# Shaping a nanobody against a DUF3630 family protein

The target is a DUF3630 family protein, or possibly one domain of it, and the binder is a 123-residue nanobody. Every structure and effect on binding described here is computed, not measured.

Target sequence: MHFGLERYQLAPCSVVLSLSEFDFDRFPQWGEVLLAQLPATLIEAQLDGDLHSWLIDFEDCRLLLKAEHYSEAVWLEPIDPVQSQAVMDYLAQLFERGFHLVV

Starting nanobody: QVQLQESGGGLVQAGGSLRLSCAASGQTDGILTMGWFRQAPGKEREFVALILVDDDSTYYADSVQGRFTISRDNAETTVYLQMNSLKPEDTAVYYCAALVIERGGSTRLRRYWGQGTQVTVSS

Folding the sequences together gives this model.
Amino acid sequence: MHFGLERYQLAPCSVVLSLSEFDFDRFPQWGEVLLAQLPATLIEAQLDGDLHSWLIDFEDCRLLLKAEHYSEAVWLEPIDPVQSQAVMDYLAQLFERGFHLVV
Amino acid sequence: QVQLQESGGGLVQAGGSLRLSCAASGQTDGILTMGWFRQAPGKEREFVALILVDDDSTYYADSVQGRFTISRDNAETTVYLQMNSLKPEDTAVYYCAALVIERGGSTRLRRYWGQGTQVTVSS
Repeated sequence: MHFGLERYQLAPCSVVLSLSEFDFDRFPQWGEVLLAQLPATLIEAQLDGDLHSWLIDFEDCRLLLKAEHYSEAVWLEPIDPVQSQAVMDYLAQLFERGFHLVV
Repeated sequence: QVQLQESGGGLVQAGGSLRLSCAASGQTDGILTMGWFRQAPGKEREFVALILVDDDSTYYADSVQGRFTISRDNAETTVYLQMNSLKPEDTAVYYCAALVIERGGSTRLRRYWGQGTQVTVSS
């Protein structure tokens, strides 16, 4: 599984990911592995119909990791964009270089 | 609901080995992942190892890669953590975890935790 950067928006702040393959039903597995390798902590996982919304902690910042079924979109957004700016810049650079989920 | 029961913790000398077990019971059909986390005194809980139930793919924290092995017994819904070449910094409470998809009135994801088992590695 390979993640890249599709788009980095500054207002509203979001890091939109490109995926080598999208499977909404396997997002929980991908998400767990992604969090393990960042690393980040899963605080709460919500699934509302066609939207996964995971509250995570990364570098002391609260972020949402989201996946939407019909648009096949996966993205990160901060709870507090002002406090999270440096972390969001880092994540955009990380995914721009390409991120492979490794064994 | 899912219940997780760990076993196998104890006291061991540096360089030694331990094998942890985690048995899952209850509504286990929805388990998507199982894994191990650990928490040392005064530190936050950290990831150790993960196994994906659908294809048995395994993933490890850098600090344990090559020393620890996660495995699963399909018949009993049990995961194991074989810990080799143990170091004092591996001393922690080890928690089994599962991520479960639950269906009922609505579909949801839920994280379950075991009670924890103490691993102490003496120098």

Residues are numbered sequentially along each chain, without an antibody numbering scheme.

The nanobody sits across a helical stretch of the target. In CDR1, L32 rests on target P28, and T33 on target Q29 and E32. CDR2 sets L50, L52 and Y59 against target V33, while its D54 and D55 form salt bridges with target R26. In CDR3, L99 and L109 reach target W54, and framework F47 covers target A36.

Each trial alters the working design, meaning the best so far.

## Trial 1: T33V and R111E

Binder T33 hydrogen-bonds to target E32, and binder R111 forms a salt bridge with it. With both replaced, the design ranks better and becomes the working design.

The valine still lies against target Q29 and E32, while the new glutamate meets target L42. Binder L32 gains target Q29 and binder L99 gains target P28, though binder L109 leaves target A45. Improved packing may outweigh the lost polar bonds and the like charge now near E32.

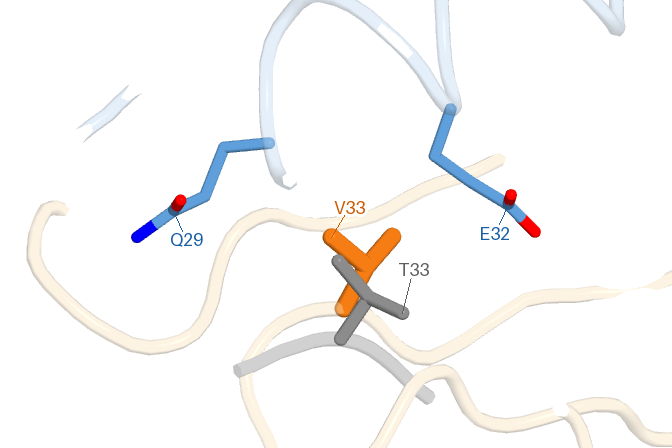
T33V beside target Q29 and E32, with the old side chain gray, the new one orange and target residues blue. Throughout, dashed lines are the polar contacts of just the one model drawn; the text follows the consensus of the predictions, so the two can differ.

## Trial 2: Y59P and L99D

Binder Y59 covers target V33 and V103, and binder L99 touches target P28, E32 and W54. The variant is predicted to bind far more weakly.

No reliable pose emerges. Proline may distort the backbone, and aspartate brings charge to a largely nonpolar patch beside an acidic residue.

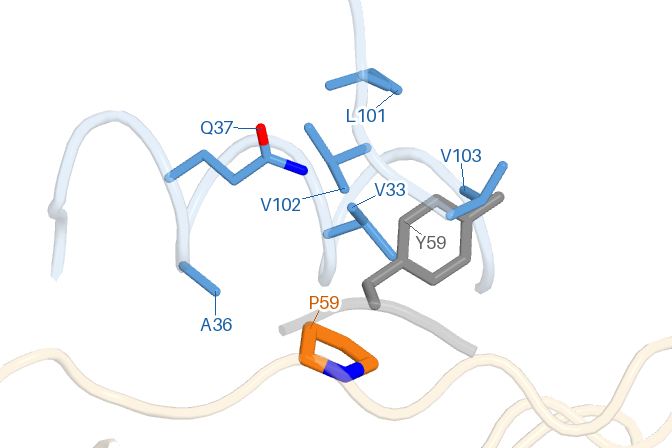
Y59P with target V33, A36, Q37 and L101 to V103.

## Trial 3: L32G and Y59F

Binder L32 rests on target P28 and Q29, and binder Y59 on target V33 and V103. The pair ranks far worse.

The model cannot place it confidently. Glycine removes a whole side chain, plausibly a greater loss than the tyrosine's hydroxyl, but the effects are not separated.

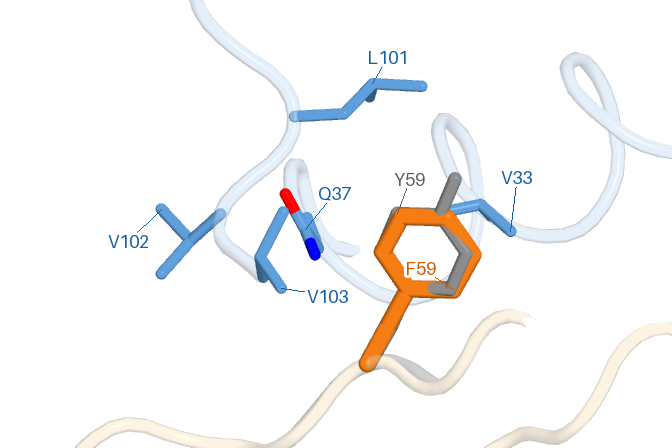
Y59F laid onto the earlier pose, near target V33 and V103.

## Trial 4: T58D and L109K

Binder T58 only grazes target V103, whereas binder L109 lies against target P28 and W54. The modelled interaction gets much weaker.

The pose is uncertain. Lysine's charge probably suits the proline and tryptophan rings poorly, though the aspartate may also contribute.

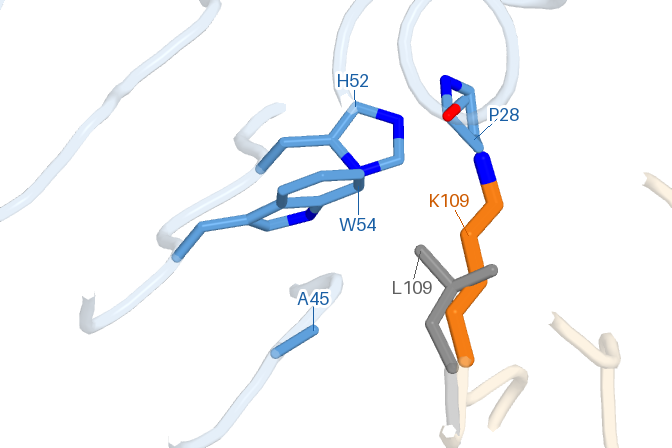
L109K laid onto the earlier pose, near target P28 and W54.

## Trial 5: L32A and L99I

Both binder leucines touch target P28, with L99 also reaching target E32 and W54. This variant is far inferior by the score.

It has no dependable pose. Both replacements are nonpolar, which suggests that size and branching matter here too.

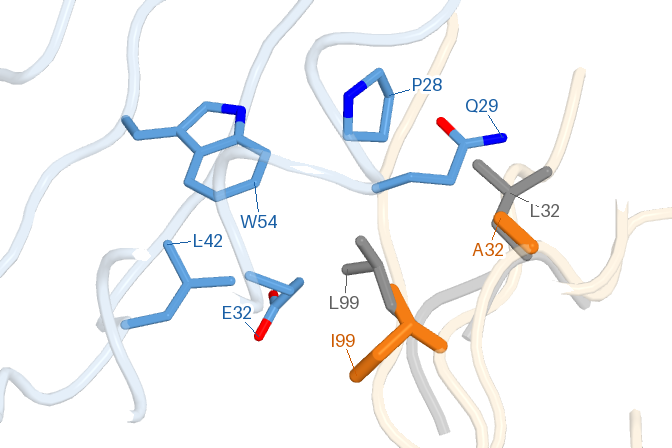
L99I and L32A with target P28, Q29, E32 and W54.

## Trial 6: D54Q and L99K

Binder D54 pairs with target R26 and hydrogen-bonds to target Q29; binder L99 contacts target P28, E32 and W54. The replacements are predicted to impair binding severely.

No placement is convincing. Losing a salt bridge and burying a lysine could each be costly.

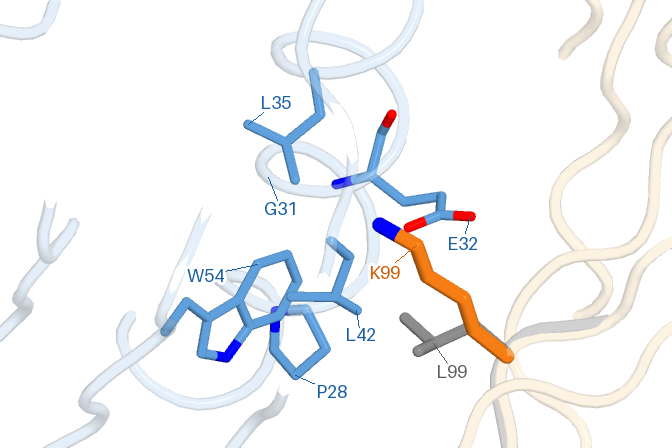
L99K laid onto the earlier pose, near target P28, E32 and W54.

## Trial 7: L52Y and L109K

Binder L52 leans on target Q29, and binder L109 on target P28 and W54. The design ranks far worse.

Its pose is unresolved. The lysine shared with trial 4 is a likely cause, although tyrosine could also crowd the helix.

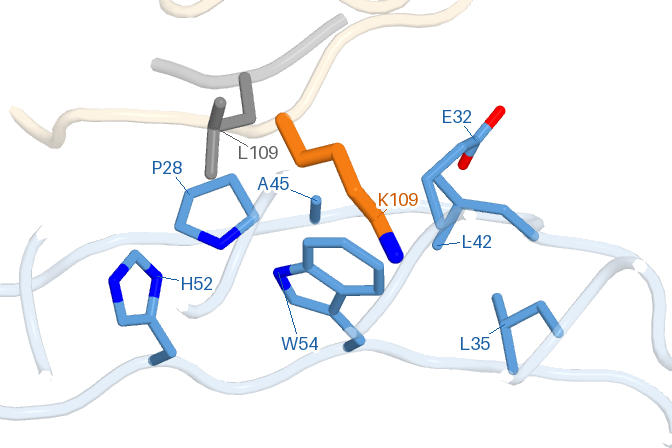
L109K laid onto the earlier pose, with target P28, A45, H52 and W54.

## Trial 8: V33M and D54N

Binder V33 fits against target Q29 and E32, while binder D54 engages target R26 and Q29. Predicted binding is much weaker.

The complex is not modelled with confidence. Methionine may be too long for this spot, and asparagine lacks the charge that complements arginine.

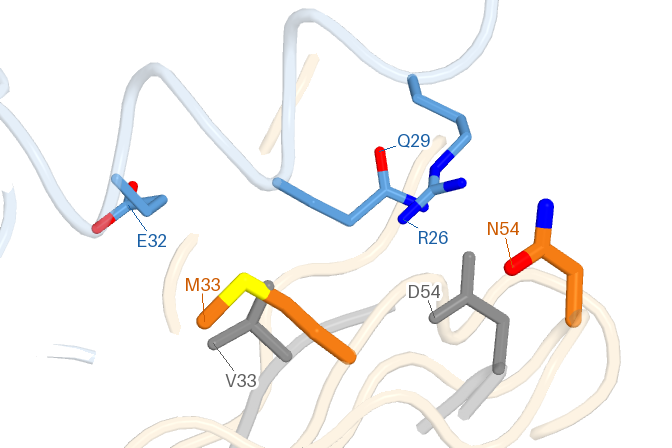
V33M and D54N with target R26, Q29 and E32.

## Trial 9: D55S and Y59T

Binder D55 forms a salt bridge with target R26, and binder Y59 spans target V33 and V103. By the score, the variant is far inferior.

No trustworthy pose results, perhaps because the smaller side chains give up both a charge pair and a broad aromatic surface.

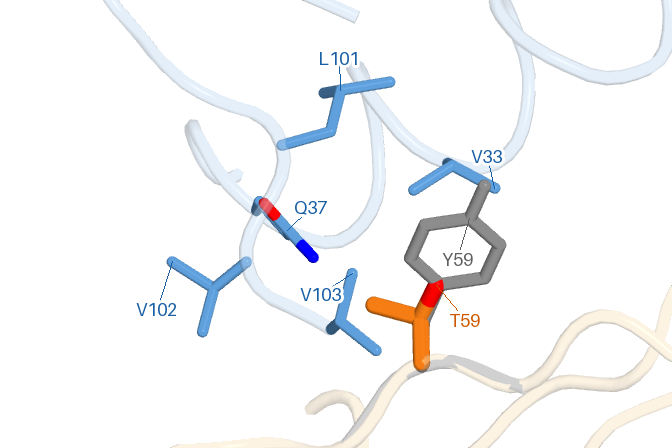
Y59T laid onto the earlier pose, near target V33 and V103.

## Trial 10: G105R and R108T

Neither G105 nor R108, both in the binder's CDR3, holds a steady contact with the target. The modelled interaction gets stronger, and both replacements join the working design.

R105 stays clear, and T108 just brushes target A45 and Q46. Their neighbors gain backbone-to-backbone hydrogen bonds: binder T107 with target L47, and binder L109 with target A45. The loop seems to settle along the target's strand, helped perhaps by threonine's preference for extended backbones.

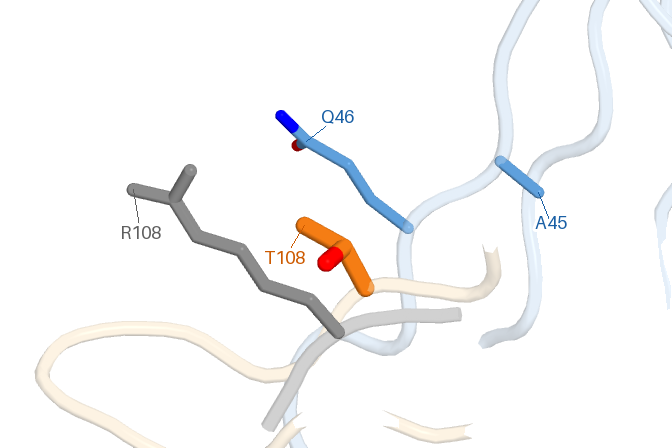
R108T beside target A45 and Q46.

## Trial 11: I101E and L109F

Binder I101 has no lasting target contact, while binder L109 touches target P28 and bonds to the backbone of target A45. The pair is predicted to improve binding and is carried forward.

F109 keeps that bond and packs against target P28, A45 and H52, while binder E101 makes no steady contact. The ring probably fills this recess better, though its effect is not isolated.

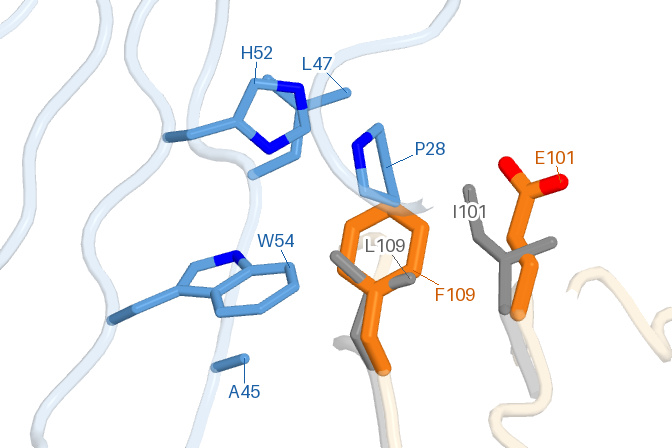
L109F and I101E with target P28, A45 and H52.

## Trial 12: L50A and S106H

Binder L50 lies on target E32 and V33, and binder S106 skims target L47. The design ranks about the same, so the working design stays.

Alanine hardly reaches target V33, but histidine meets target Q46, and binder Y60 gains a backbone hydrogen bond with target V102. Losses and gains may cancel.

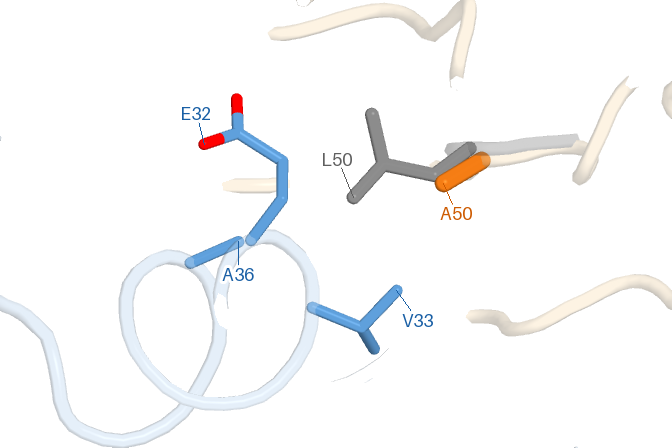
L50A with target E32, V33 and A36.

## Trial 13: D54Q and Y59W

Binder D54 engages target R26 and Q29, and binder Y59 now covers target V33, L101 and V103. The variant is predicted to bind more weakly.

Glutamine keeps the hydrogen bond to Q29 but loses the salt bridge, and binder L32 slips off Q29. Tryptophan adds target V102, apparently without making up the difference.

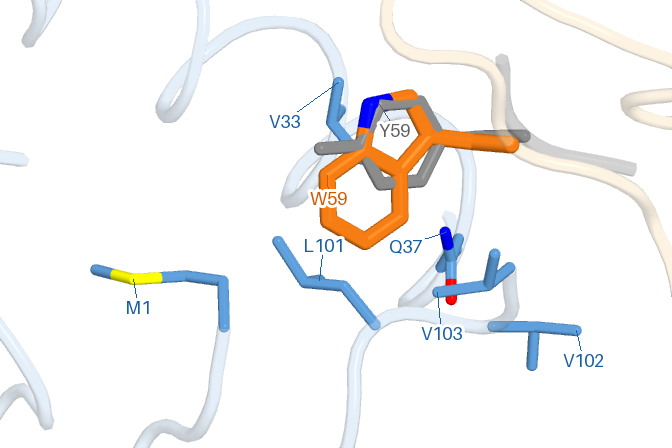
Y59W with target V33 and L101 to V103.

## Trial 14: L32M and T108P

Binder L32 contacts target P28 and Q29, and binder T108 lightly touches target A45 and Q46. This design ranks far worse.

Methionine keeps the leucine's contacts, and proline grazes A45. Binder Y60 gains a backbone bond to target V102, but binder T107 loses both its backbone bond and its packing with target L47. Proline probably disturbs the strand pairing.

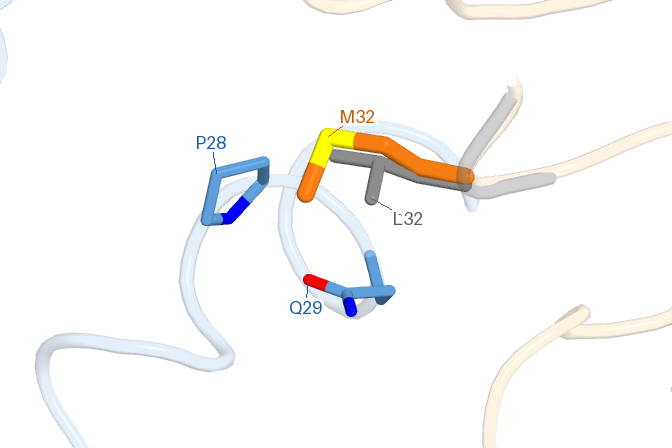
L32M beside target P28 and Q29.

## Trial 15: L32Q and V33Q

Binder L32 and V33 together cover target P28, Q29 and E32. The modelled interaction weakens sharply.

No clear pose is found. Long, polar glutamines may fit badly where compact nonpolar groups meet the helix.

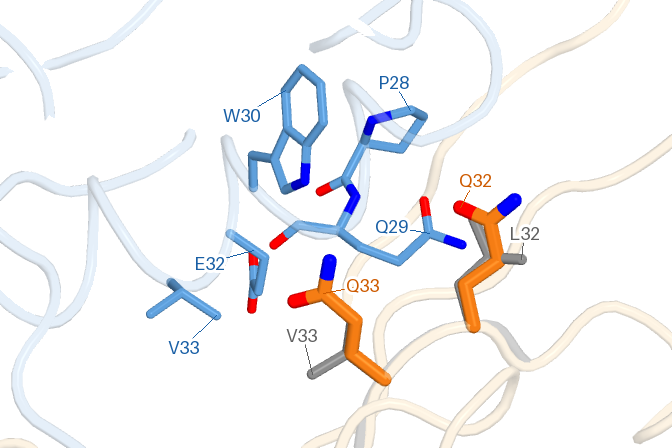
V33Q and L32Q laid onto the earlier pose, near target P28, Q29 and E32.

## Trial 16: L32Y and D55Q

Binder L32 sits on target P28 and Q29, and binder D55 pairs with target R26. The score marks this variant as far inferior.

Its placement is uncertain. Tyrosine may be too bulky, and glutamine cannot form the salt bridge.

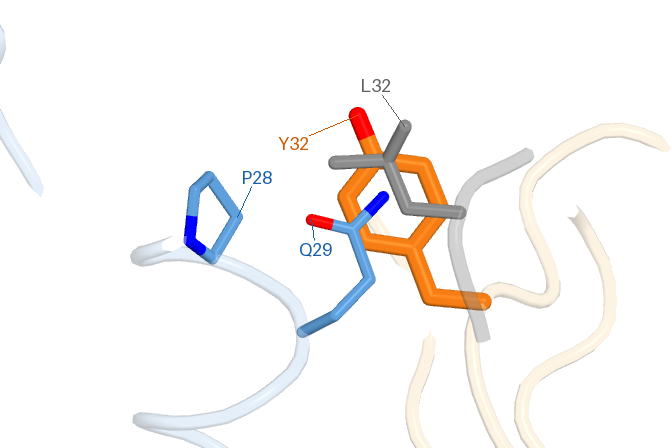
L32Y beside target P28 and Q29.

## Trial 17: D55Y and L99Y

Binder D55 pairs with target R26, and binder L99 now touches target P28 and E32. The replacements are predicted to impair binding greatly.

Without a reliable pose, the lost charge and crowding at position 99 remain equally plausible explanations.

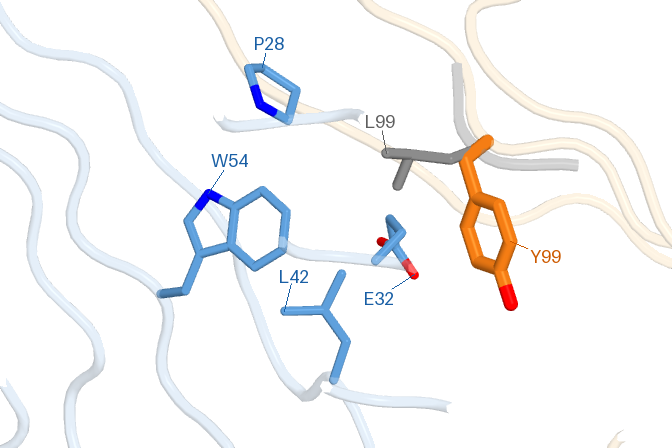
L99Y with target P28, E32, L42 and W54.

## What this target wants from a binder

The best design comes from trial 11 and carries T33V, I101E, G105R, R108T, L109F and R111E. It ranks far better than the start, with a confidently predicted interface.

Final nanobody: QVQLQESGGGLVQAGGSLRLSCAASGQTDGILVMGWFRQAPGKEREFVALILVDDDSTYYADSVQGRFTISRDNAETTVYLQMNSLKPEDTAVYYCAALVEERGRSTTFREYWGQGTQVTVSS

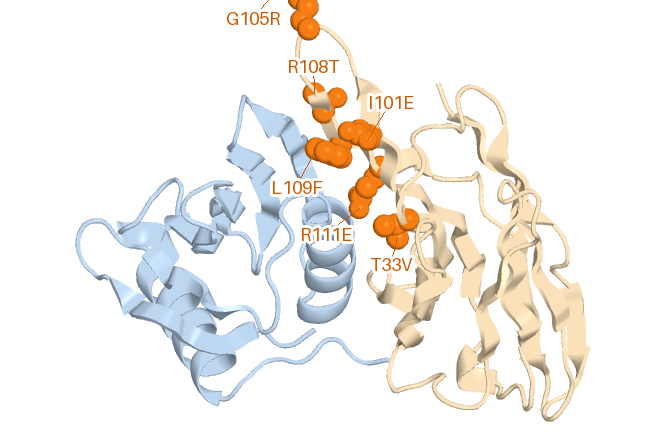
The final complex, with the target pale blue, the binder pale orange and side chains that differ from the start as orange spheres.

Because replacements always come in pairs, preferences at single positions are inferences. Against the target helix, the predictions favor nonpolar side chains of the right shape: leucine at binder positions 32 and 99, and valine at 33. They also favor aspartates at binder 54 and 55 facing target R26, and tyrosine at binder 59 over target V33, L101 and V103.

In CDR3, they favor a backbone able to pair with target A45 and L47, with threonine at binder 108 and phenylalanine at 109 against target P28 and H52. Binder position 50 appears more forgiving, and a salt bridge to target E32 seems dispensable.

The predictions argue against charge at binder 99 or 109, proline at 108, neutralizing either aspartate, and reshaping the side chains at 32, 59 or 99.